User: The target is a SpaA-like prealbumin fold domain-containing protein from Streptomyces.

Target sequence: MTPTTGSLTLDKTDAKNGRPLAGAVFELWRESNDVPGLQTTGADPDTLTDAGCSTDGAGQCAFDDLPLGEYYLREIAVPEGYVLPANPVSGPFEVTEANSSEGVTVELSNKRGEPCKGKDCKDDTHKSTHA

Starting antibody Fv, numbered sequentially along each chain: VH: EVQLVQSGAEVKKPGASVKVSCKASGYNITQLYMYWVRQAPGQGLEWIGEIFPLEDDENFNEKFKSRATLTVDTSTSTAYLELSSLRSEDTAVYYCARGNAMDYWGQGTLVTVSS VL: DIQMTQSPSSLSASVGDRVTITCKASQNIDIVVAWFQQKPGKAPKGLIRSASILLSGVPSRFSGSGSGTDFTLTISSLQPEDFATYYCQQKYDGTLTFGQGTKVEIK

This is the structural model for those sequences.
Amino acid sequence: MTPTTGSLTLDKTDAKNGRPLAGAVFELWRESNDVPGLQTTGADPDTLTDAGCSTDGAGQCAFDDLPLGEYYLREIAVPEGYVLPANPVSGPFEVTEANSSEGVTVELSNKRGEPCKGKDCKDDTHKSTHA
Amino acid sequence: EVQLVQSGAEVKKPGASVKVSCKASGYNITQLYMYWVRQAPGQGLEWIGEIFPLEDDENFNEKFKSRATLTVDTSTSTAYLELSSLRSEDTAVYYCARGNAMDYWGQGTLVTVSS
Amino acid sequence: DIQMTQSPSSLSASVGDRVTITCKASQNIDIVVAWFQQKPGKAPKGLIRSASILLSGVPSRFSGSGSGTDFTLTISSLQPEDFATYYCQQKYDGTLTFGQGTKVEIK
């Protein structure tokens, strides 16, 4: 008897043109405190797995041999020229016996940052995020 | 197993509306885009639009934008396409397809528009 | 809209043949190209995304290549189940267009 495990595959693309994005870096967290959403800090956080990933040339991260349960993806770095989402956490994604052979597929995208104009681009202090 | 099961064939008169359903099973409908594509008899594939259920992220072919509505009922795992002001050239098989890769497709729904 | 033009419109081939289908975009679309297979009376089935990445479960005899404007789908050794119509597709600028299709028939 093989223990039931599943998989999760992330496909990462440019939000505008659909091109696969390599170099987006993700943590994989497992729900372990029974509080909805991802808790990364505090007295009883969810569980950070060992299965971090940077998206490959196909824009893909693959997480295999996952115990059944609920998972979150947290984007912690983006490729040069892209903006980390204000909410970098996606989920929950449920890995179940029913979906274990097919695997869970997740699609995420990143937006490019706004191009800097003129001489303001020479000093990082001129890149204001004030709306 | 991933499955997209669409509603049955419809016969409509010009000027009417049709609402096609696409029930997803084997995955969480909120994780991926749902695309809608049609194919007129003997013709190729024509994109209508797509929707991402958890965000206000809809995109339409401009040809259909004024007549098409895409919705998802996450509680029933069902996506819907509504197309209004039907014309004879809207006669086609209508497909749903999941994800940007469109790896799984529904079986298709024939909509016939005739007087 | 970005136009996708397939060549040829149809071809006849025998089992075991190497089959090549091309798709030309009206402008540079990087590698944002997918390929689909459709058999009569059936829904399309995805084969390839991002010009060259095979989807899960697709036989290794299928391959894709190209970037920019010129893209190719190749079947290295045609099998009986490969007689179908093939479509390319782009979604580079947020609009999605399909090629007109290429019918692969038994010789």

Every structure and binding outcome discussed here is computed rather than measured. What does VH Y33G with VL V32H do?

Advisor: The predicted effect is strongly negative. VH Y33 in CDR-H1 only grazes target E107, while VL V32 in CDR-L1 rests against target G18 and R19. The variant has no reliable pose, so its contacts cannot explain the result.

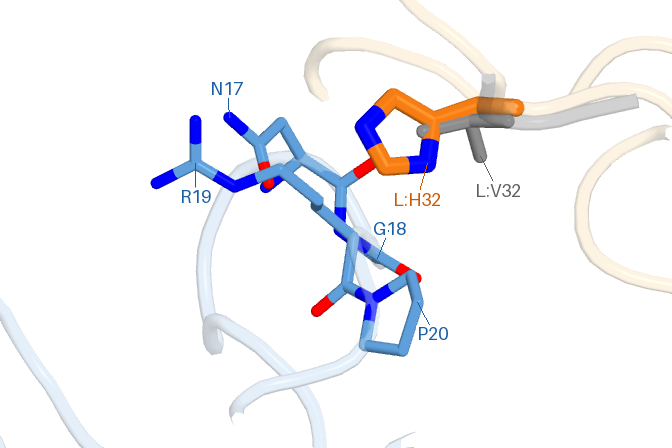
VL V32H overlaid on the earlier pose near target N17 to P20, with the old side chain gray, the new one orange and target residues blue. Only one of the repeated predictions is pictured each time, with dashes for its possible hydrogen bonds; only those that persist from model to model count as bonds in the text.

User: And VL V32Q?

Advisor: It outperforms the start in silico and becomes the current lead. The pose shifts, and the longer, polar side chain meets target R19 and P20 instead of G18 and R19. VL G94 gains a backbone hydrogen bond with target N17, perhaps helping offset lost contacts with target A58.

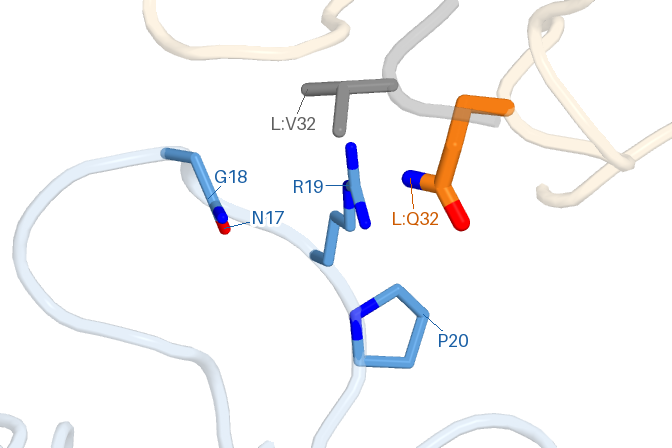
VL V32Q with target N17, G18, R19 and P20.

User: What about VH Y33K?

Advisor: The modelled interaction gets stronger, and the edit is kept. Lysine gives up tyrosine's packing against target E107 but retains the backbone hydrogen bond. As the pose shifts, VH F52 reaches that glutamate and VH E55 hydrogen-bonds to target S109. Positive charge may suit this acidic spot, though no salt bridge appears.

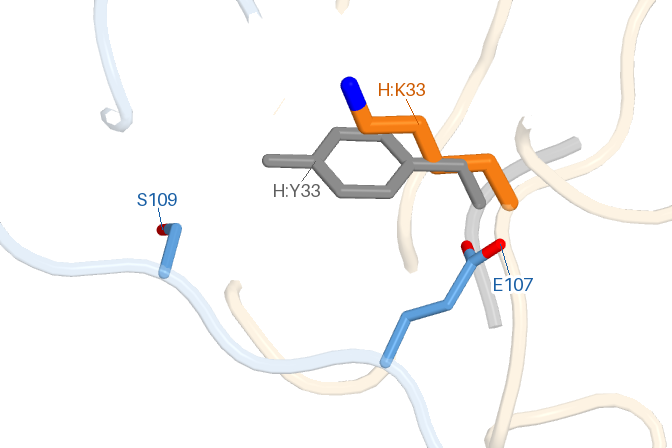
VH Y33K with target E107 and S109.

User: How does VL G94A fare?

Advisor: It is computed to be unfavorable and is dropped. Both glycine and alanine at this CDR-L3 position merely brush target K16 and N17, and VH L32 even gains contact with target V106. The contacts leave the decline unexplained.

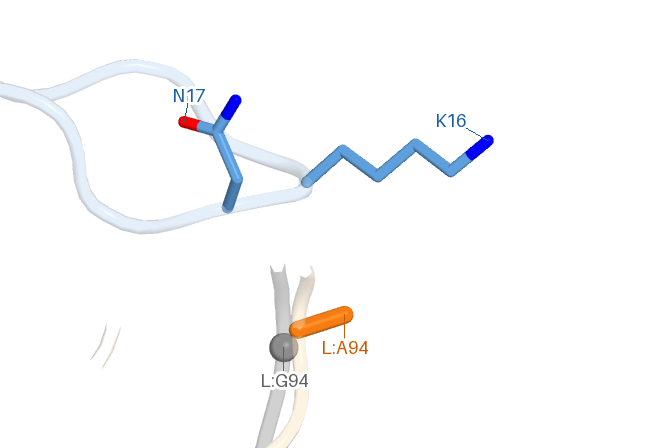
VL G94A with target K16 and N17.

User: What happens with VH K33R and VH R98S?

Advisor: The predicted effect is neutral, so the current lead stands. Arginine keeps the backbone bond to target E107, while serine in CDR-H3 loses faint contacts with target E102 and T105. VH V2 and Y104 release target E102, but new hydrogen bonds to target D11, N17 and G18 may compensate.

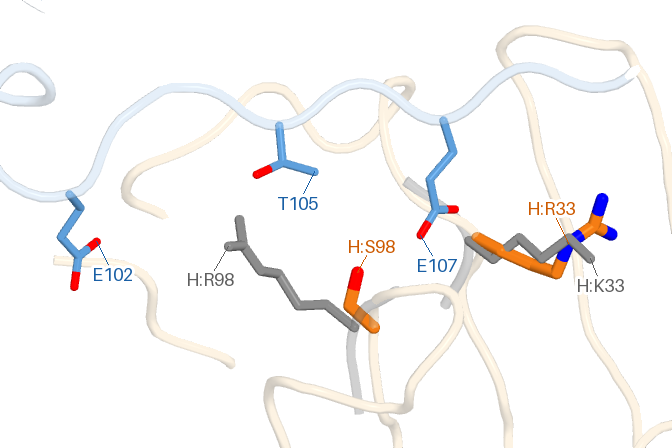
VH K33R and VH R98S with target E102, T105 and E107.

User: And VH G26D with VH F52T?

Advisor: This variant underperforms badly in silico. VH position 26 makes no lasting target contact either way. In CDR-H2, threonine loses the phenylalanine ring's contact with target E107, possibly because it is too short. Contacts with target E102 also go, and neither edit can be blamed alone.

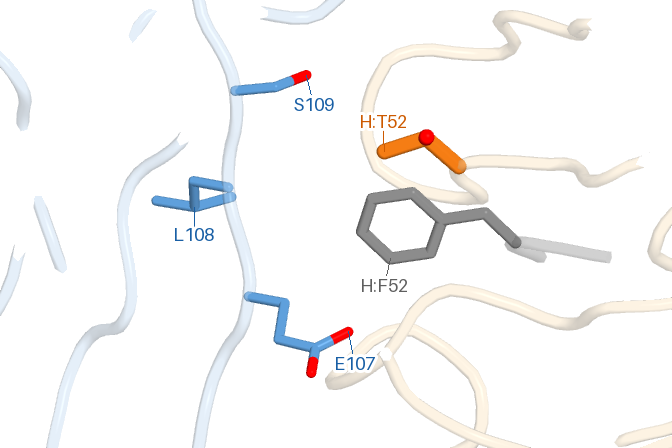
VH F52T with target E107, L108 and S109.

User: What of VH G99P with VL S50A?

Advisor: The pair is predicted to destabilize the complex severely. The original residues lightly touch target E107 and P20, respectively, and the variant has no dependable pose. Proline might distort CDR-H3 by restricting its backbone, but that is conjecture.

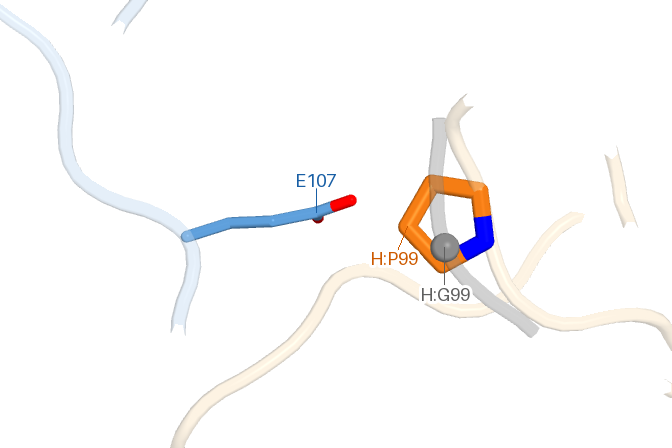
VH G99P overlaid on the earlier pose near target E107.

User: How about VH Q31N with VH F52H?

Advisor: Together they are computed to be favorable, and both enter the current lead. Asparagine loses a hydrogen bond to target T105 but still lies against F93 and V106 and pairs backbones with E107. Histidine preserves ring contact with target E107 and adds a hydrogen bond to its backbone, which phenylalanine's side chain cannot make. VH L54 also reaches target F93. The individual contributions remain unknown.

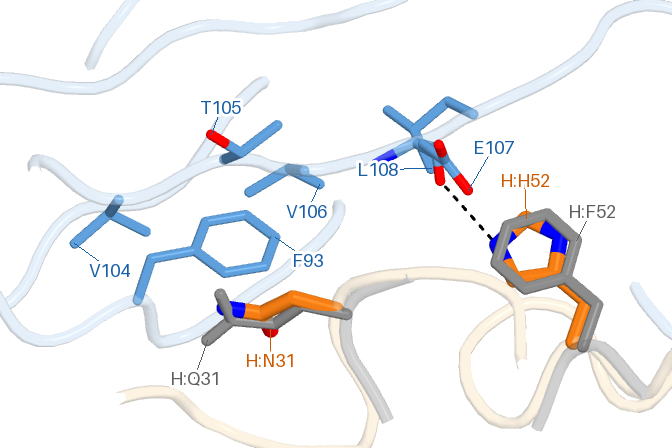
VH Q31N and VH F52H with target F93 and V104 to L108.

User: And VH N31I with VL Q32V?

Advisor: The modelled interaction gets much weaker. Isoleucine retains asparagine's contacts and adds target T105. Valine still meets target R19 but cannot make the hydrogen bond that glutamine now forms with the target N17 backbone. VH Y104 also loses its bond to target E102. These changes don't clearly explain so large a drop.

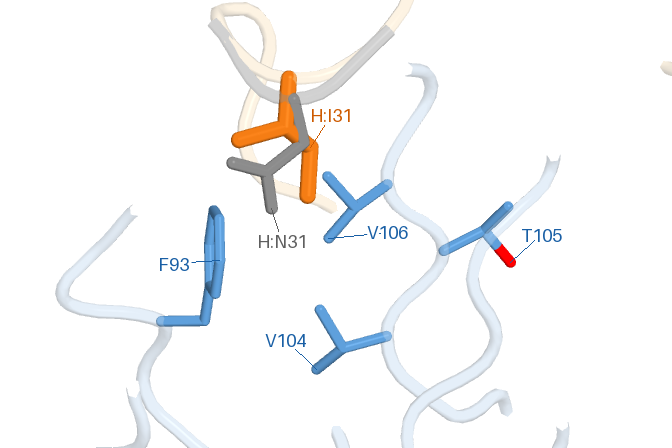
VH N31I with target F93, V104, T105 and V106.

User: What if VL Q32V comes with VL K91D?

Advisor: That pair is predicted to stabilize the complex and is carried forward. Valine again gives up the bond to target N17, this time resting against G18 and R19. In CDR-L3, lysine only skims target N17, whereas aspartate nestles against N17 and G18 and hydrogen-bonds to the G18 backbone. VL Y92 adds backbone bonds to target N17 and R19. A short, acidic residue plausibly suits this basic loop, although K91D is not tested alone.

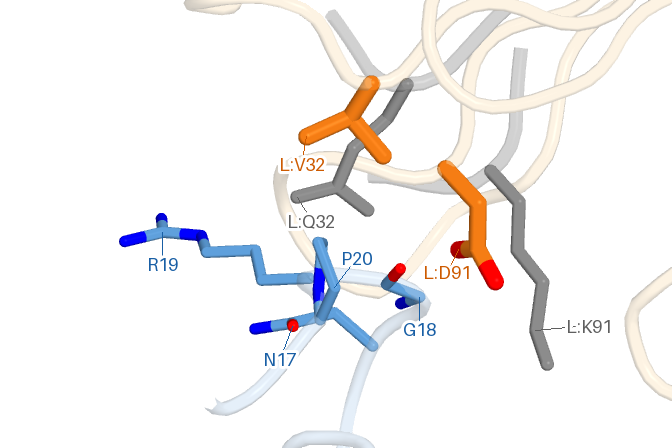
VL Q32V and VL K91D with target N17, G18, R19 and P20.

User: What does VH L32E with VH E55G do?

Advisor: It is computed to be highly unfavorable. Leucine lies against target T105 and E107; the glutamate replacing it hydrogen-bonds to T105 but brings negative charge close to E107. Glycine forfeits VH E55's contact with target L108 and its hydrogen bonds to S109. Repulsion and lost anchoring could both contribute.

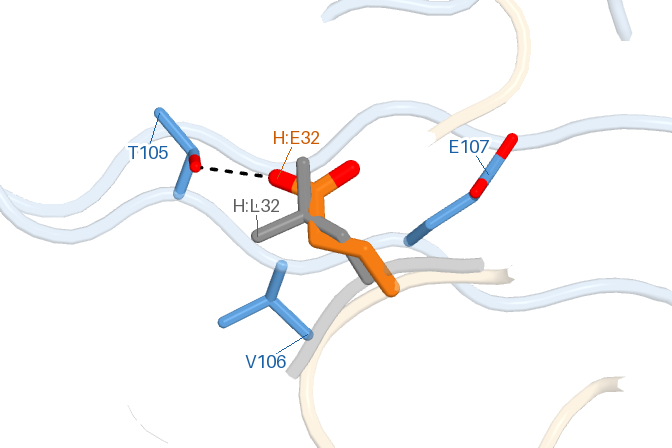
VH L32E with target T105, V106 and E107.

User: And VL I53T with VL G94T?

Advisor: The modelled interaction is essentially unchanged, and neither edit is kept. VL position 53, in CDR-L2, loses a marginal contact with target A58, and position 94 brushes only target K16 instead of K16 and N17. VH N100 loses its bond to target D11 without evident cost.

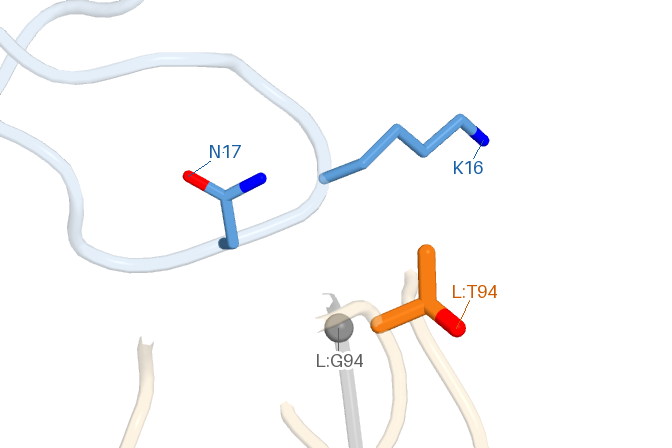
VL G94T with target K16 and N17.

User: How does VH M34T with VL I53L compare?

Advisor: It performs about level in silico, so the current lead stays. Neither residue at VH position 34 engages the target, and leucine skims target A58 as isoleucine does. Losing VH H52's contact with target L108 and VH Y104's bond to target E102 appears tolerable here.

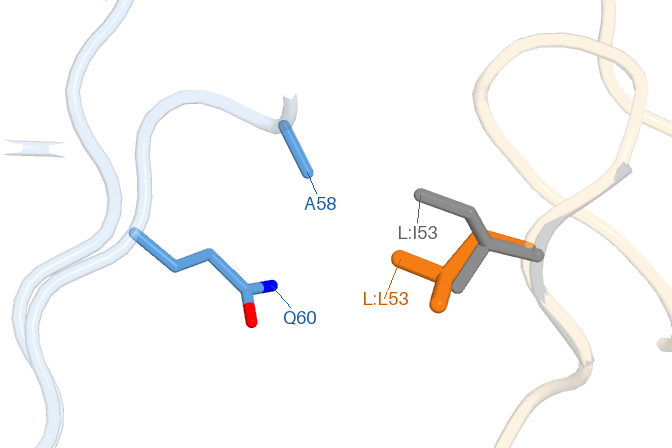
VL I53L with target A58 and Q60.

User: What about VH L32S with VL G94Y?

Advisor: The predicted effect is negative. The smaller serine keeps contact with target E107 but loses T105. Tyrosine turns a glancing contact with target K16 into packing and a backbone bond, and VL D30 gains a salt bridge with target R19. However, VL D91 loses its backbone pairing with target G18, so the losses may outweigh the gains.

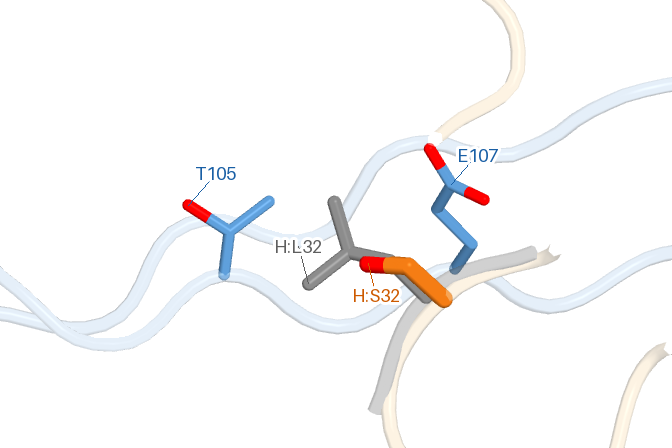
VH L32S with target T105 and E107.

User: And VH E55R with VL Y92N?

Advisor: The variant underperforms in silico. Arginine loses glutamate's hydrogen bonds to target S109 and only grazes S90, L108 and S109. Asparagine still touches target R19, but of tyrosine's backbone bonds to N17 and R19 it keeps only the first. VH H52 and L54 also lose target L108. Either edit could be responsible.

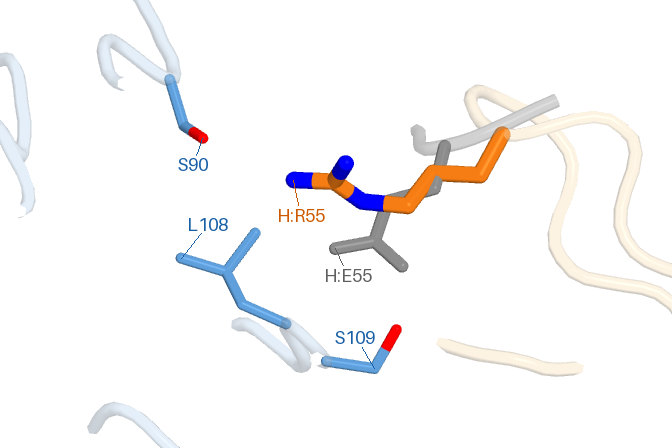
VH E55R with target S90, L108 and S109.

User: Which design is best overall, and what does this target want?

Advisor: The best carries VH Q31N, Y33K and F52H plus VL K91D, with valine restored at VL position 32. It far outperforms the start in silico, with a confidently predicted interface.

Final sequence: VH: EVQLVQSGAEVKKPGASVKVSCKASGYNITNLKMYWVRQAPGQGLEWIGEIHPLEDDENFNEKFKSRATLTVDTSTSTAYLELSSLRSEDTAVYYCARGNAMDYWGQGTLVTVSS VL: DIQMTQSPSSLSASVGDRVTITCKASQNIDIVVAWFQQKPGKAPKGLIRSASILLSGVPSRFSGSGSGTDFTLTISSLQPEDFATYYCQQDYDGTLTFGQGTKVEIK

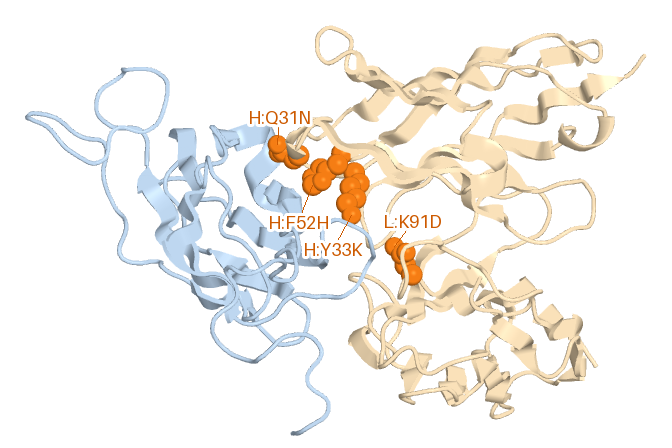
The final complex, with the target pale blue, the binder pale orange and side chains that differ from the start as orange spheres.

The predictions favor gripping two target regions, largely through backbone hydrogen bonds. Along the target's T105 to S109 strand and nearby F93, they favor a small amide at VH 31, hydrophobic leucines at VH 32 and 54, a basic residue at VH 33, a hydrogen-bonding ring at VH 52 and glutamate at VH 55. At the target's N17 to R19 loop, they favor aspartate at VL 91 alongside VL V32 and Y92. VL R49 and VH N100 add polar contacts with target D11.

They argue against alanine at VL 94 and, more tentatively because these edits come in pairs, against negative charge at VH 32, shrinking VH 32, 33 or 52, replacing VH E55, isoleucine at VH 31, proline at VH 99 and histidine at VL 32.